Scientist: The target is an ArpU family transcriptional regulator from Ligilactobacillus saerimneri: MGILGFRQVDQKATAKKVRKFFDDDFMLCVRKMNRRPQDLKSPQYDPQPKGNTIGNSSEEAIIEHIDLEEVYRAVAVAIRNCSRRSNLILVGRYLDGIPDSIMQERLGLEHTHYGESKNWALNEFADRVQAQLPSLDLHVYK

The starting binder is a nanobody of 114 residues: QVQLVESGGGLVQVGGSLRLSCVVSGSTSNNYLIGWYRQAPGKRREMVADIDEIEKTFYAGSVKGRFTISRDNAKKTSYLQMNNVKPEDTGVYYCRLIDYLDYWGQGTQVTVSS

Co-folded model of the target and the binder:
Amino acid sequence: MGILGFRQVDQKATAKKVRKFFDDDFMLCVRKMNRRPQDLKSPQYDPQPKGNTIGNSSEEAIIEHIDLEEVYRAVAVAIRNCSRRSNLILVGRYLDGIPDSIMQERLGLEHTHYGESKNWALNEFADRVQAQLPSLDLHVYK
Amino acid sequence: QVQLVESGGGLVQVGGSLRLSCVVSGSTSNNYLIGWYRQAPGKRREMVADIDEIEKTFYAGSVKGRFTISRDNAKKTSYLQMNNVKPEDTGVYYCRLIDYLDYWGQGTQVTVSS
Repeated sequence: MGILGFRQVDQKATAKKVRKFFDDDFMLCVRKMNRRPQDLKSPQYDPQPKGNTIGNSSEEAIIEHIDLEEVYRAVAVAIRNCSRRSNLILVGRYLDGIPDSIMQERLGLEHTHYGESKNWALNEFADRVQAQLPSLDLHVYK
Repeated sequence: QVQLVESGGGLVQVGGSLRLSCVVSGSTSNNYLIGWYRQAPGKRREMVADIDEIEKTFYAGSVKGRFTISRDNAKKTSYLQMNNVKPEDTGVYYCRLIDYLDYWGQGTQVTVSS
């Protein structure tokens, strides 16, 4: 338990879970919204997700409802607010689909430095996306 | 237009110290990485150190413990403090602004003599 009372995080396992989120859940999210990951790169203003619905019915109240716009916006804000190194890695790797070897070359980082920076970026994203959408907790705790 | 100008290079004795400066002009925000790279004749340009906008740093193994990168955002300047220099530190040192677009300075020569 740290000085602020936060639970201890397994950083390696958290990074793995974040990679899986980008590869699986986020890709499904953008496909169901008829969007592409690249569309996140142009955020001018993100209004808060709307909590009300127009087509109110008792069936809609019963059905588990995933607010895809809320997830999409939380991801966009989390990436935007990351440190510059983390932002460049996440945008290139997961929004533009650039392989790690090419990202390493573009950033001019040696192999170990790139690996550490990517692991840091994935953990930073987990922190920031949870802050935007508390139900989206990608941490793995010890 | 973003421009980077290095200064502070020169001749330094083995074991000595030298401080390089990189001034960023052309007014971007401070939200970028600054890196120092070096190139010896006939060799590839290699990373020496970098620093992000919140002053988180990384060093190449060959300079760790001897070199220190820093930045002064008010002066839009990055510094590379080179201590305990070795002959293999000889080369042209380049400043790089790392963002979605790459900007490079023209370089400053460092020569380590015995």

With each chain numbered sequentially, rather than by an antibody scheme, how does it sit?

Colleague: All structures and outcomes here are computed predictions, untested by experiment. In CDR1, the backbone of Asn31 hydrogen-bonds to target Arg84, and Leu33 rests against target Arg84 and Arg85. In CDR2, Asp50 forms a salt bridge with target Arg85, Glu53 lies against target Ser83 and Arg84, and Phe58 meets target His113. In CDR3, Arg96 hydrogen-bonds to the backbone of target Arg106, Asp99 pairs with target Arg84, and Tyr100 reaches target Asn87, Leu88 and Val91.

Scientist: Take F58Y with D102E. Binder Phe58 leans on target His113, while binder Asp102 grazes target Arg106. Can this mutant out-bind the starting design, our incumbent?

Colleague: No, it is predicted to fall far short. It has no reliable pose, so contacts can't explain the loss, and either change could be responsible.

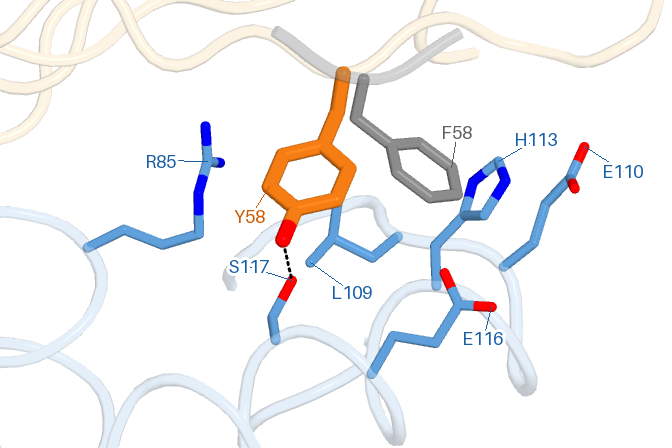
F58Y, with the old side chain gray and the new one orange, near target Arg85, Leu109 and His113 in blue. Only one of the repeated predictions is pictured each time, with dashes for its possible hydrogen bonds; the text follows the consensus of the predictions, so the two can differ.

Scientist: Binder Asp50 pairs with target Arg85. Does binding go down after D50E?

Colleague: Yes, predicted binding drops sharply, and no dependable pose emerges. Glutamate keeps the charge but adds a methylene, which suggests that this site is sensitive to length.

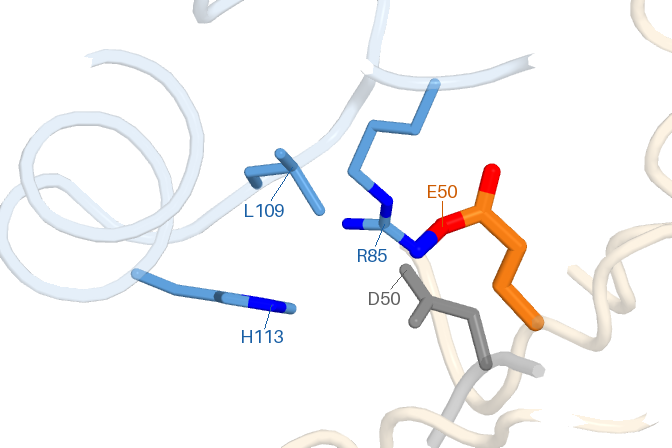
D50E beside target Arg85, Leu109 and His113.

Scientist: Binder Ile51 has no lasting target contact, and binder Phe58 touches target His113. How well does the mutant with I51L and F58N bind?

Colleague: About as well as before, by the prediction, so the incumbent stays. Binder Asn58 settles against target Leu109, and the backbone of binder Gly61 gains a hydrogen bond to target Glu110. An aromatic ring at 58 seems dispensable, at least in this combination.

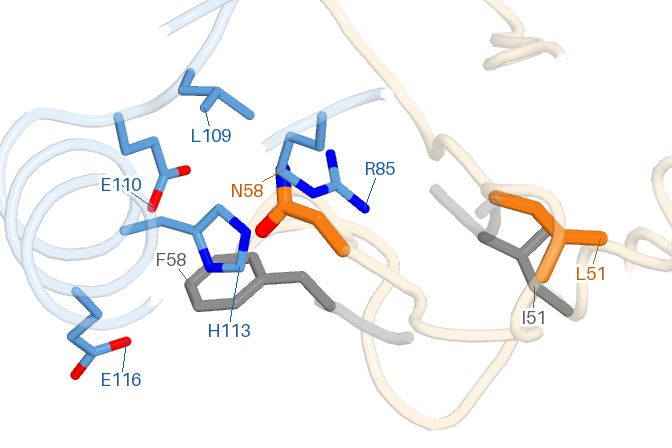
F58N and I51L, with target Arg85, Leu109, Glu110 and His113.

Scientist: Binder Tyr100 hydrogen-bonds to target Asn87 and covers target Leu88 and Val91. Is Y100L affinity-enhancing, affinity-reducing or neutral?

Colleague: Neutral as modelled, and it isn't kept. Leu100 instead meets target Met103, Arg106 and Leu107. Binder Arg96 and Ile98 gain packing against target Leu107, and binder Tyr37 bonds to the backbone of target Gly108, but binder Asn31 loses its bond to target Arg84. The gains probably offset the losses.

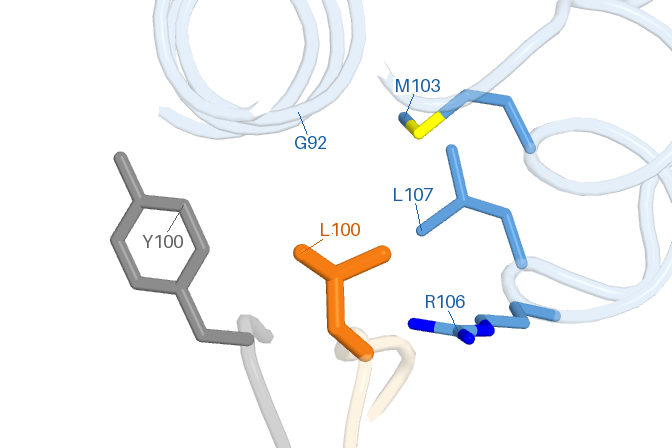
Y100L, with the old binder laid onto the new pose, near target Met103, Arg106 and Leu107.

Scientist: Consider E53T with K56R. Binder Glu53 touches target Ser83 and Arg84, bonding to the latter's backbone, while binder Lys56 skims target Arg85 and Trp120. Can this mutant beat the incumbent?

Colleague: No, it is computed to bind far more weakly, with no trustworthy pose. Removing an acid beside the target's arginines may hurt, but neither change is tested alone.

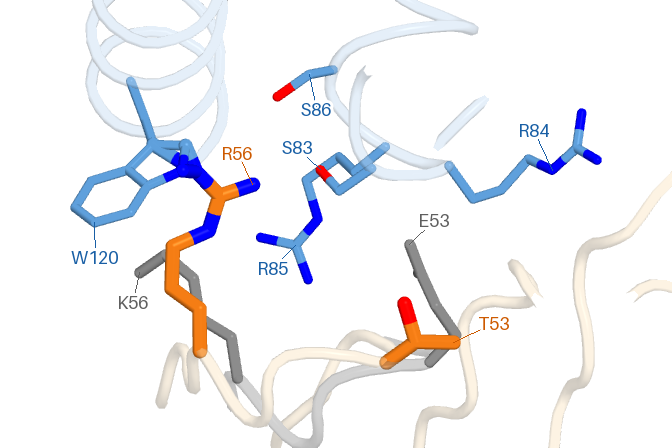
K56R and E53T near target Ser83, Arg84, Arg85 and Trp120.

Scientist: Y100R replaces the tyrosine that contacts target Asn87, Leu88 and Val91. Does binding fall?

Colleague: Yes, a large fall is predicted, and the binder's placement becomes uncertain. Since leucine is tolerated, the likely trouble is bringing a positive charge to a hydrophobic patch near target Arg84.

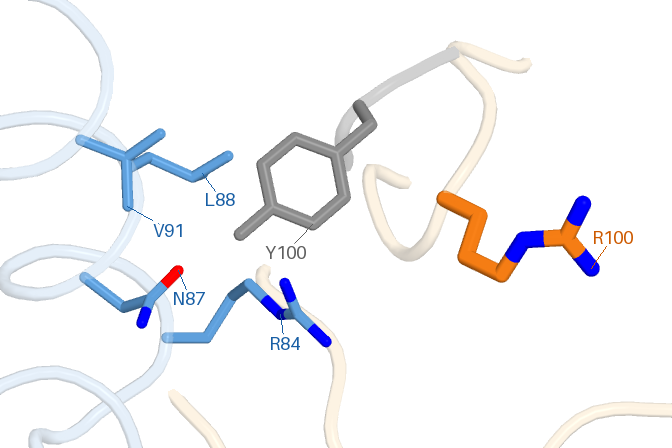
Y100R with target Arg84, Asn87, Leu88 and Val91.

Scientist: Binder Leu33 rests on target Arg84 and Arg85. After L33I, how well does it bind?

Colleague: Probably better than before, the prediction says, and this mutant becomes the incumbent. Ile33 touches the same arginines, so the contacts don't explain the gain. Branching closer to the backbone may hold the side chain more snugly against their aliphatic stems.

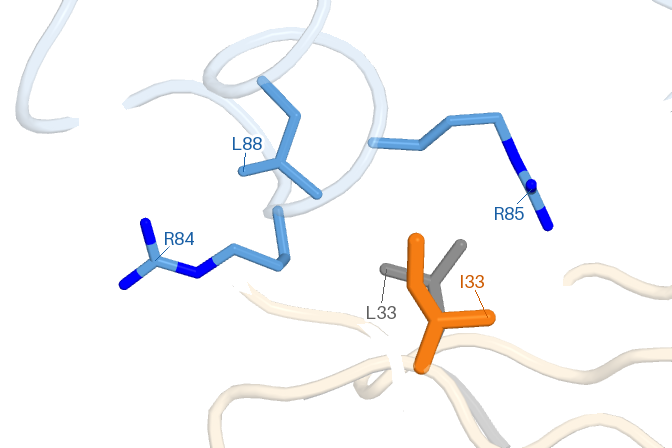
L33I beside target Arg84, Arg85 and Leu88.

Scientist: With Ile33 carried forward, D99Q replaces the aspartate paired with target Arg84. How would you classify it?

Colleague: Strongly affinity-reducing, as computed. Gln99 only brushes target Arg84 and Leu88. Binder Tyr100 also loses its bond to target Asn87, and binder Glu53 its packing against target Ser83. The salt bridge may help hold those other contacts in place.

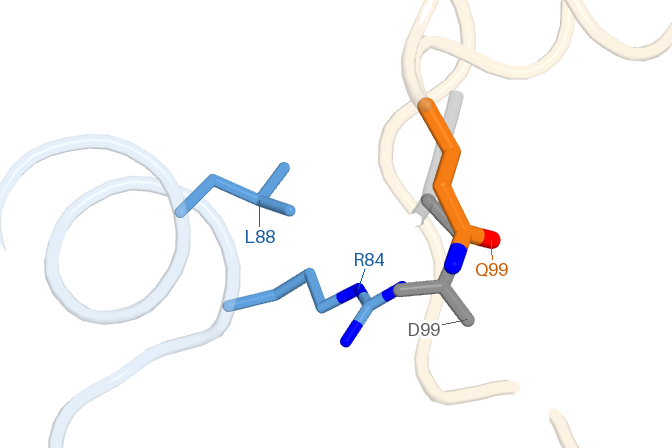
D99Q with target Arg84 and Leu88.

Scientist: Take D50V with I98F. Binder Asp50 bridges to target Arg85, and binder Ile98 hardly reaches target Leu88 and Leu107. Can this mutant out-bind the incumbent?

Colleague: No, it is expected to fall well behind, and no convincing pose appears. Valine cannot form the salt bridge, a plausible cause, although the bulkier phenylalanine could contribute.

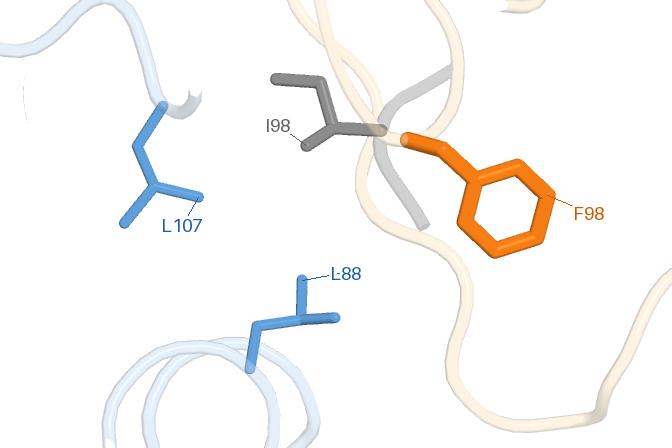
I98F, with the mutant laid onto the earlier design's pose, near target Leu88 and Leu107.

Scientist: Binder Tyr59 makes only glancing contact with target His113. Does Y59L lower binding?

Colleague: No, predicted binding stays level, and the incumbent remains. Leu59 has no consistent target contact, so this position probably contributes little.

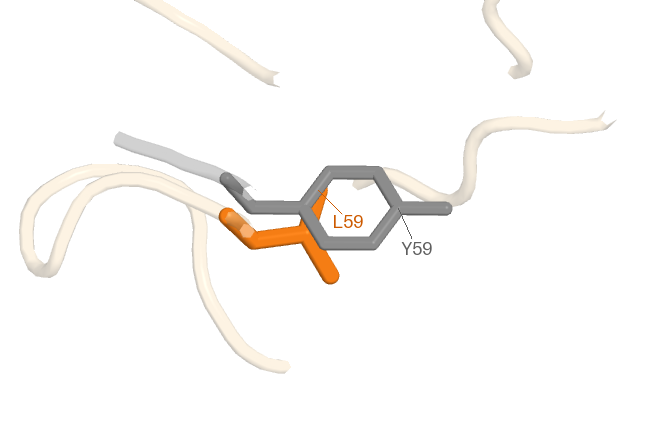
Y59L, with no target residue close enough to be drawn.

Scientist: D50Y puts a tyrosine where the binder's aspartate pairs with target Arg85. How well does that bind?

Colleague: Much less well than before, according to the prediction, and without a settled pose. Taken with glutamate and valine, this suggests that position 50 needs both a negative charge and a short reach.

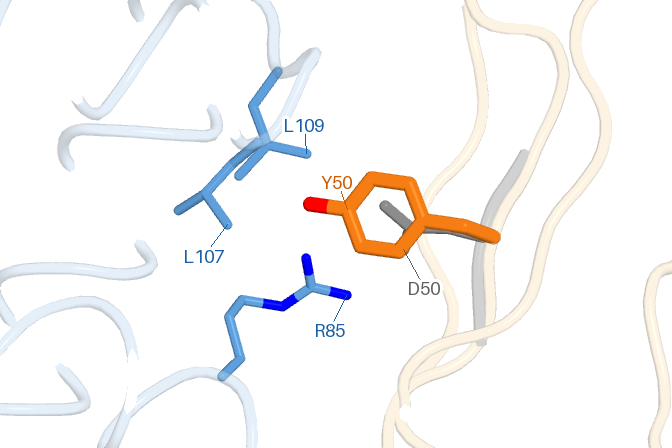
D50Y, with the mutant laid onto the earlier design's pose, near target Arg85, Leu107 and Leu109.

Scientist: In the incumbent, Phe58 lies against target Arg85 and His113. Which class does F58E belong in?

Colleague: Affinity-reducing as modelled, a clear loss though smaller than with D50Y. Glu58 scarcely reaches either residue, and binder Glu53 loses its packing against target Ser83. A carboxylate may be too costly to bury here, especially with target Glu116 nearby.

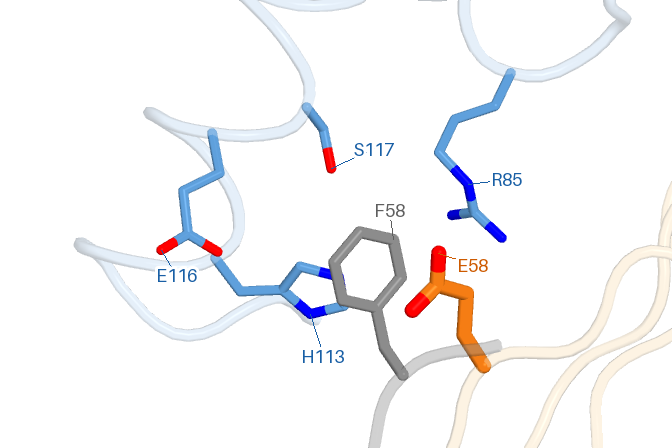
F58E near target Arg85, His113, Glu116 and Ser117.

Scientist: D99W replaces the binder's salt-bridge partner for target Arg84. Can this mutant overtake the incumbent?

Colleague: No, its predicted binding is far weaker. Trp99 hydrogen-bonds to target Arg84 through its backbone, but binder Tyr100 loses its contacts with target Asn87 and Leu88. As with glutamine, removing the charge seems to unsettle the neighbouring residue too.

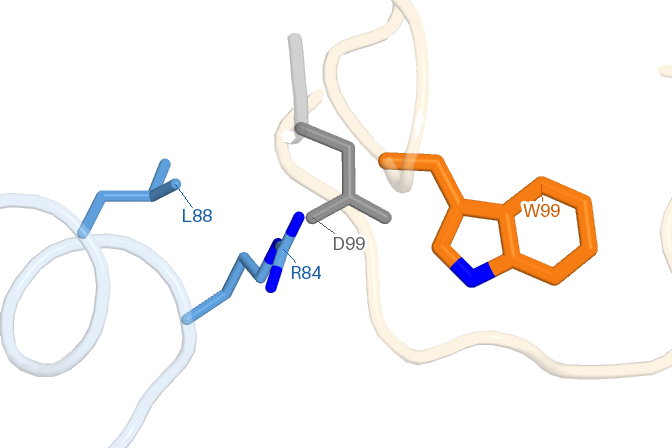
D99W beside target Arg84 and Leu88.

Scientist: Consider N31R with F58M. The backbone of binder Asn31 bonds to target Arg84, and binder Phe58 rests on target Arg85 and His113. Does binding go down?

Colleague: No, it is predicted to go up instead, and both changes join the incumbent. Arg31 keeps that bond and adds hydrogen bonds to the backbones of target Arg80 and Cys82, despite the like charge of target Arg84 close by. Met58 fits against target Leu109 and His113. Arginine's reach and methionine's flexibility could each help, but their effects can't be separated.

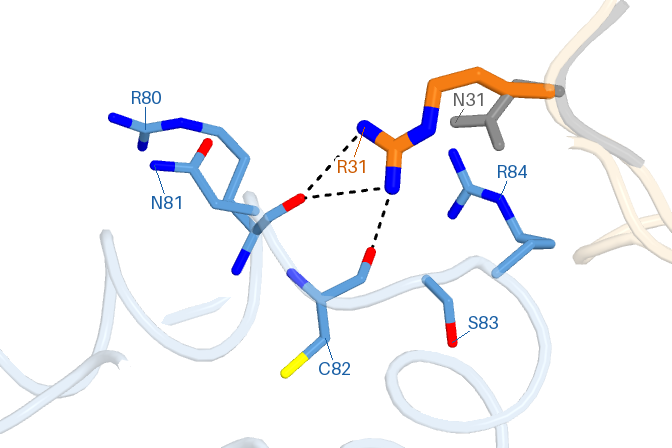
N31R with target Arg80, Asn81, Cys82, Ser83 and Arg84.

Scientist: Binder Glu53 sits against target Ser83 and Arg84 and bonds to the latter's backbone. After E53D, how well does it bind?

Colleague: Better than before, by the prediction, so the change is kept. Asp53 preserves those contacts, while binder Asp52 gains packing against target Arg85, and binder Ile54 against target Ser83. The shorter acid probably lets CDR2 nestle closer.

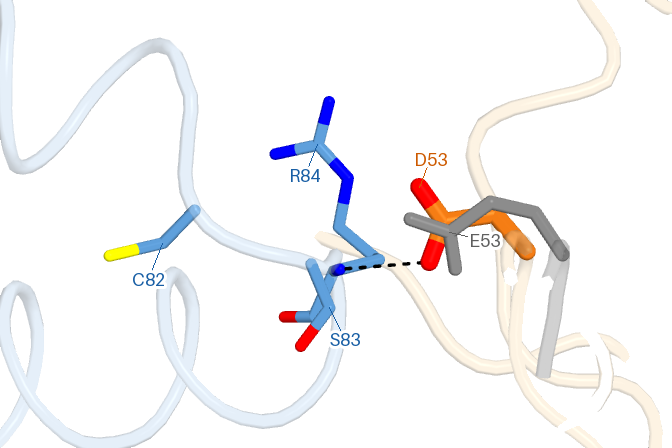
E53D beside target Cys82, Ser83 and Arg84.

Scientist: Which design comes out best overall?

Colleague: The one carrying N31R, L33I, E53D and F58M. It is predicted to bind far better than the start, with a confidently modelled interface.

Its sequence is: QVQLVESGGGLVQVGGSLRLSCVVSGSTSNRYIIGWYRQAPGKRREMVADIDDIEKTMYAGSVKGRFTISRDNAKKTSYLQMNNVKPEDTGVYYCRLIDYLDYWGQGTQVTVSS

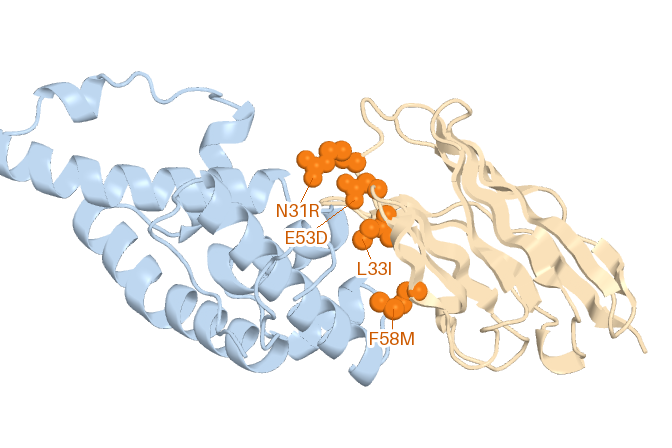
The whole final complex, with the target pale blue, the binder pale orange and the side chains that differ from the start as orange spheres.

Scientist: What does this target want from a binder?

Colleague: The predictions favor a binder built around target Arg84 and Arg85. Aspartates at binder positions 99 and 50 supply the salt bridges, isoleucine at 33 lies against both arginines, and a short acid at 53 bonds to the target backbone. Nearby, binder Ile54 and Lys56 cover target Trp120, while binder Arg96 holds the backbone of target Arg106.

They also favor, as a pair, an arginine at 31 reaching the target backbone and a methionine at 58 meeting target Leu109 and His113. Binder position 100 suits an uncharged side chain with hydrophobic surface, either tyrosine or leucine.

They argue against replacing binder Asp50, even with glutamate, removing the charge at 99, or putting arginine at 100. Nor is acid welcome everywhere on this basic surface: glutamate at 58 lowers predicted binding, so a charge seems to help only where its length and position suit a partner.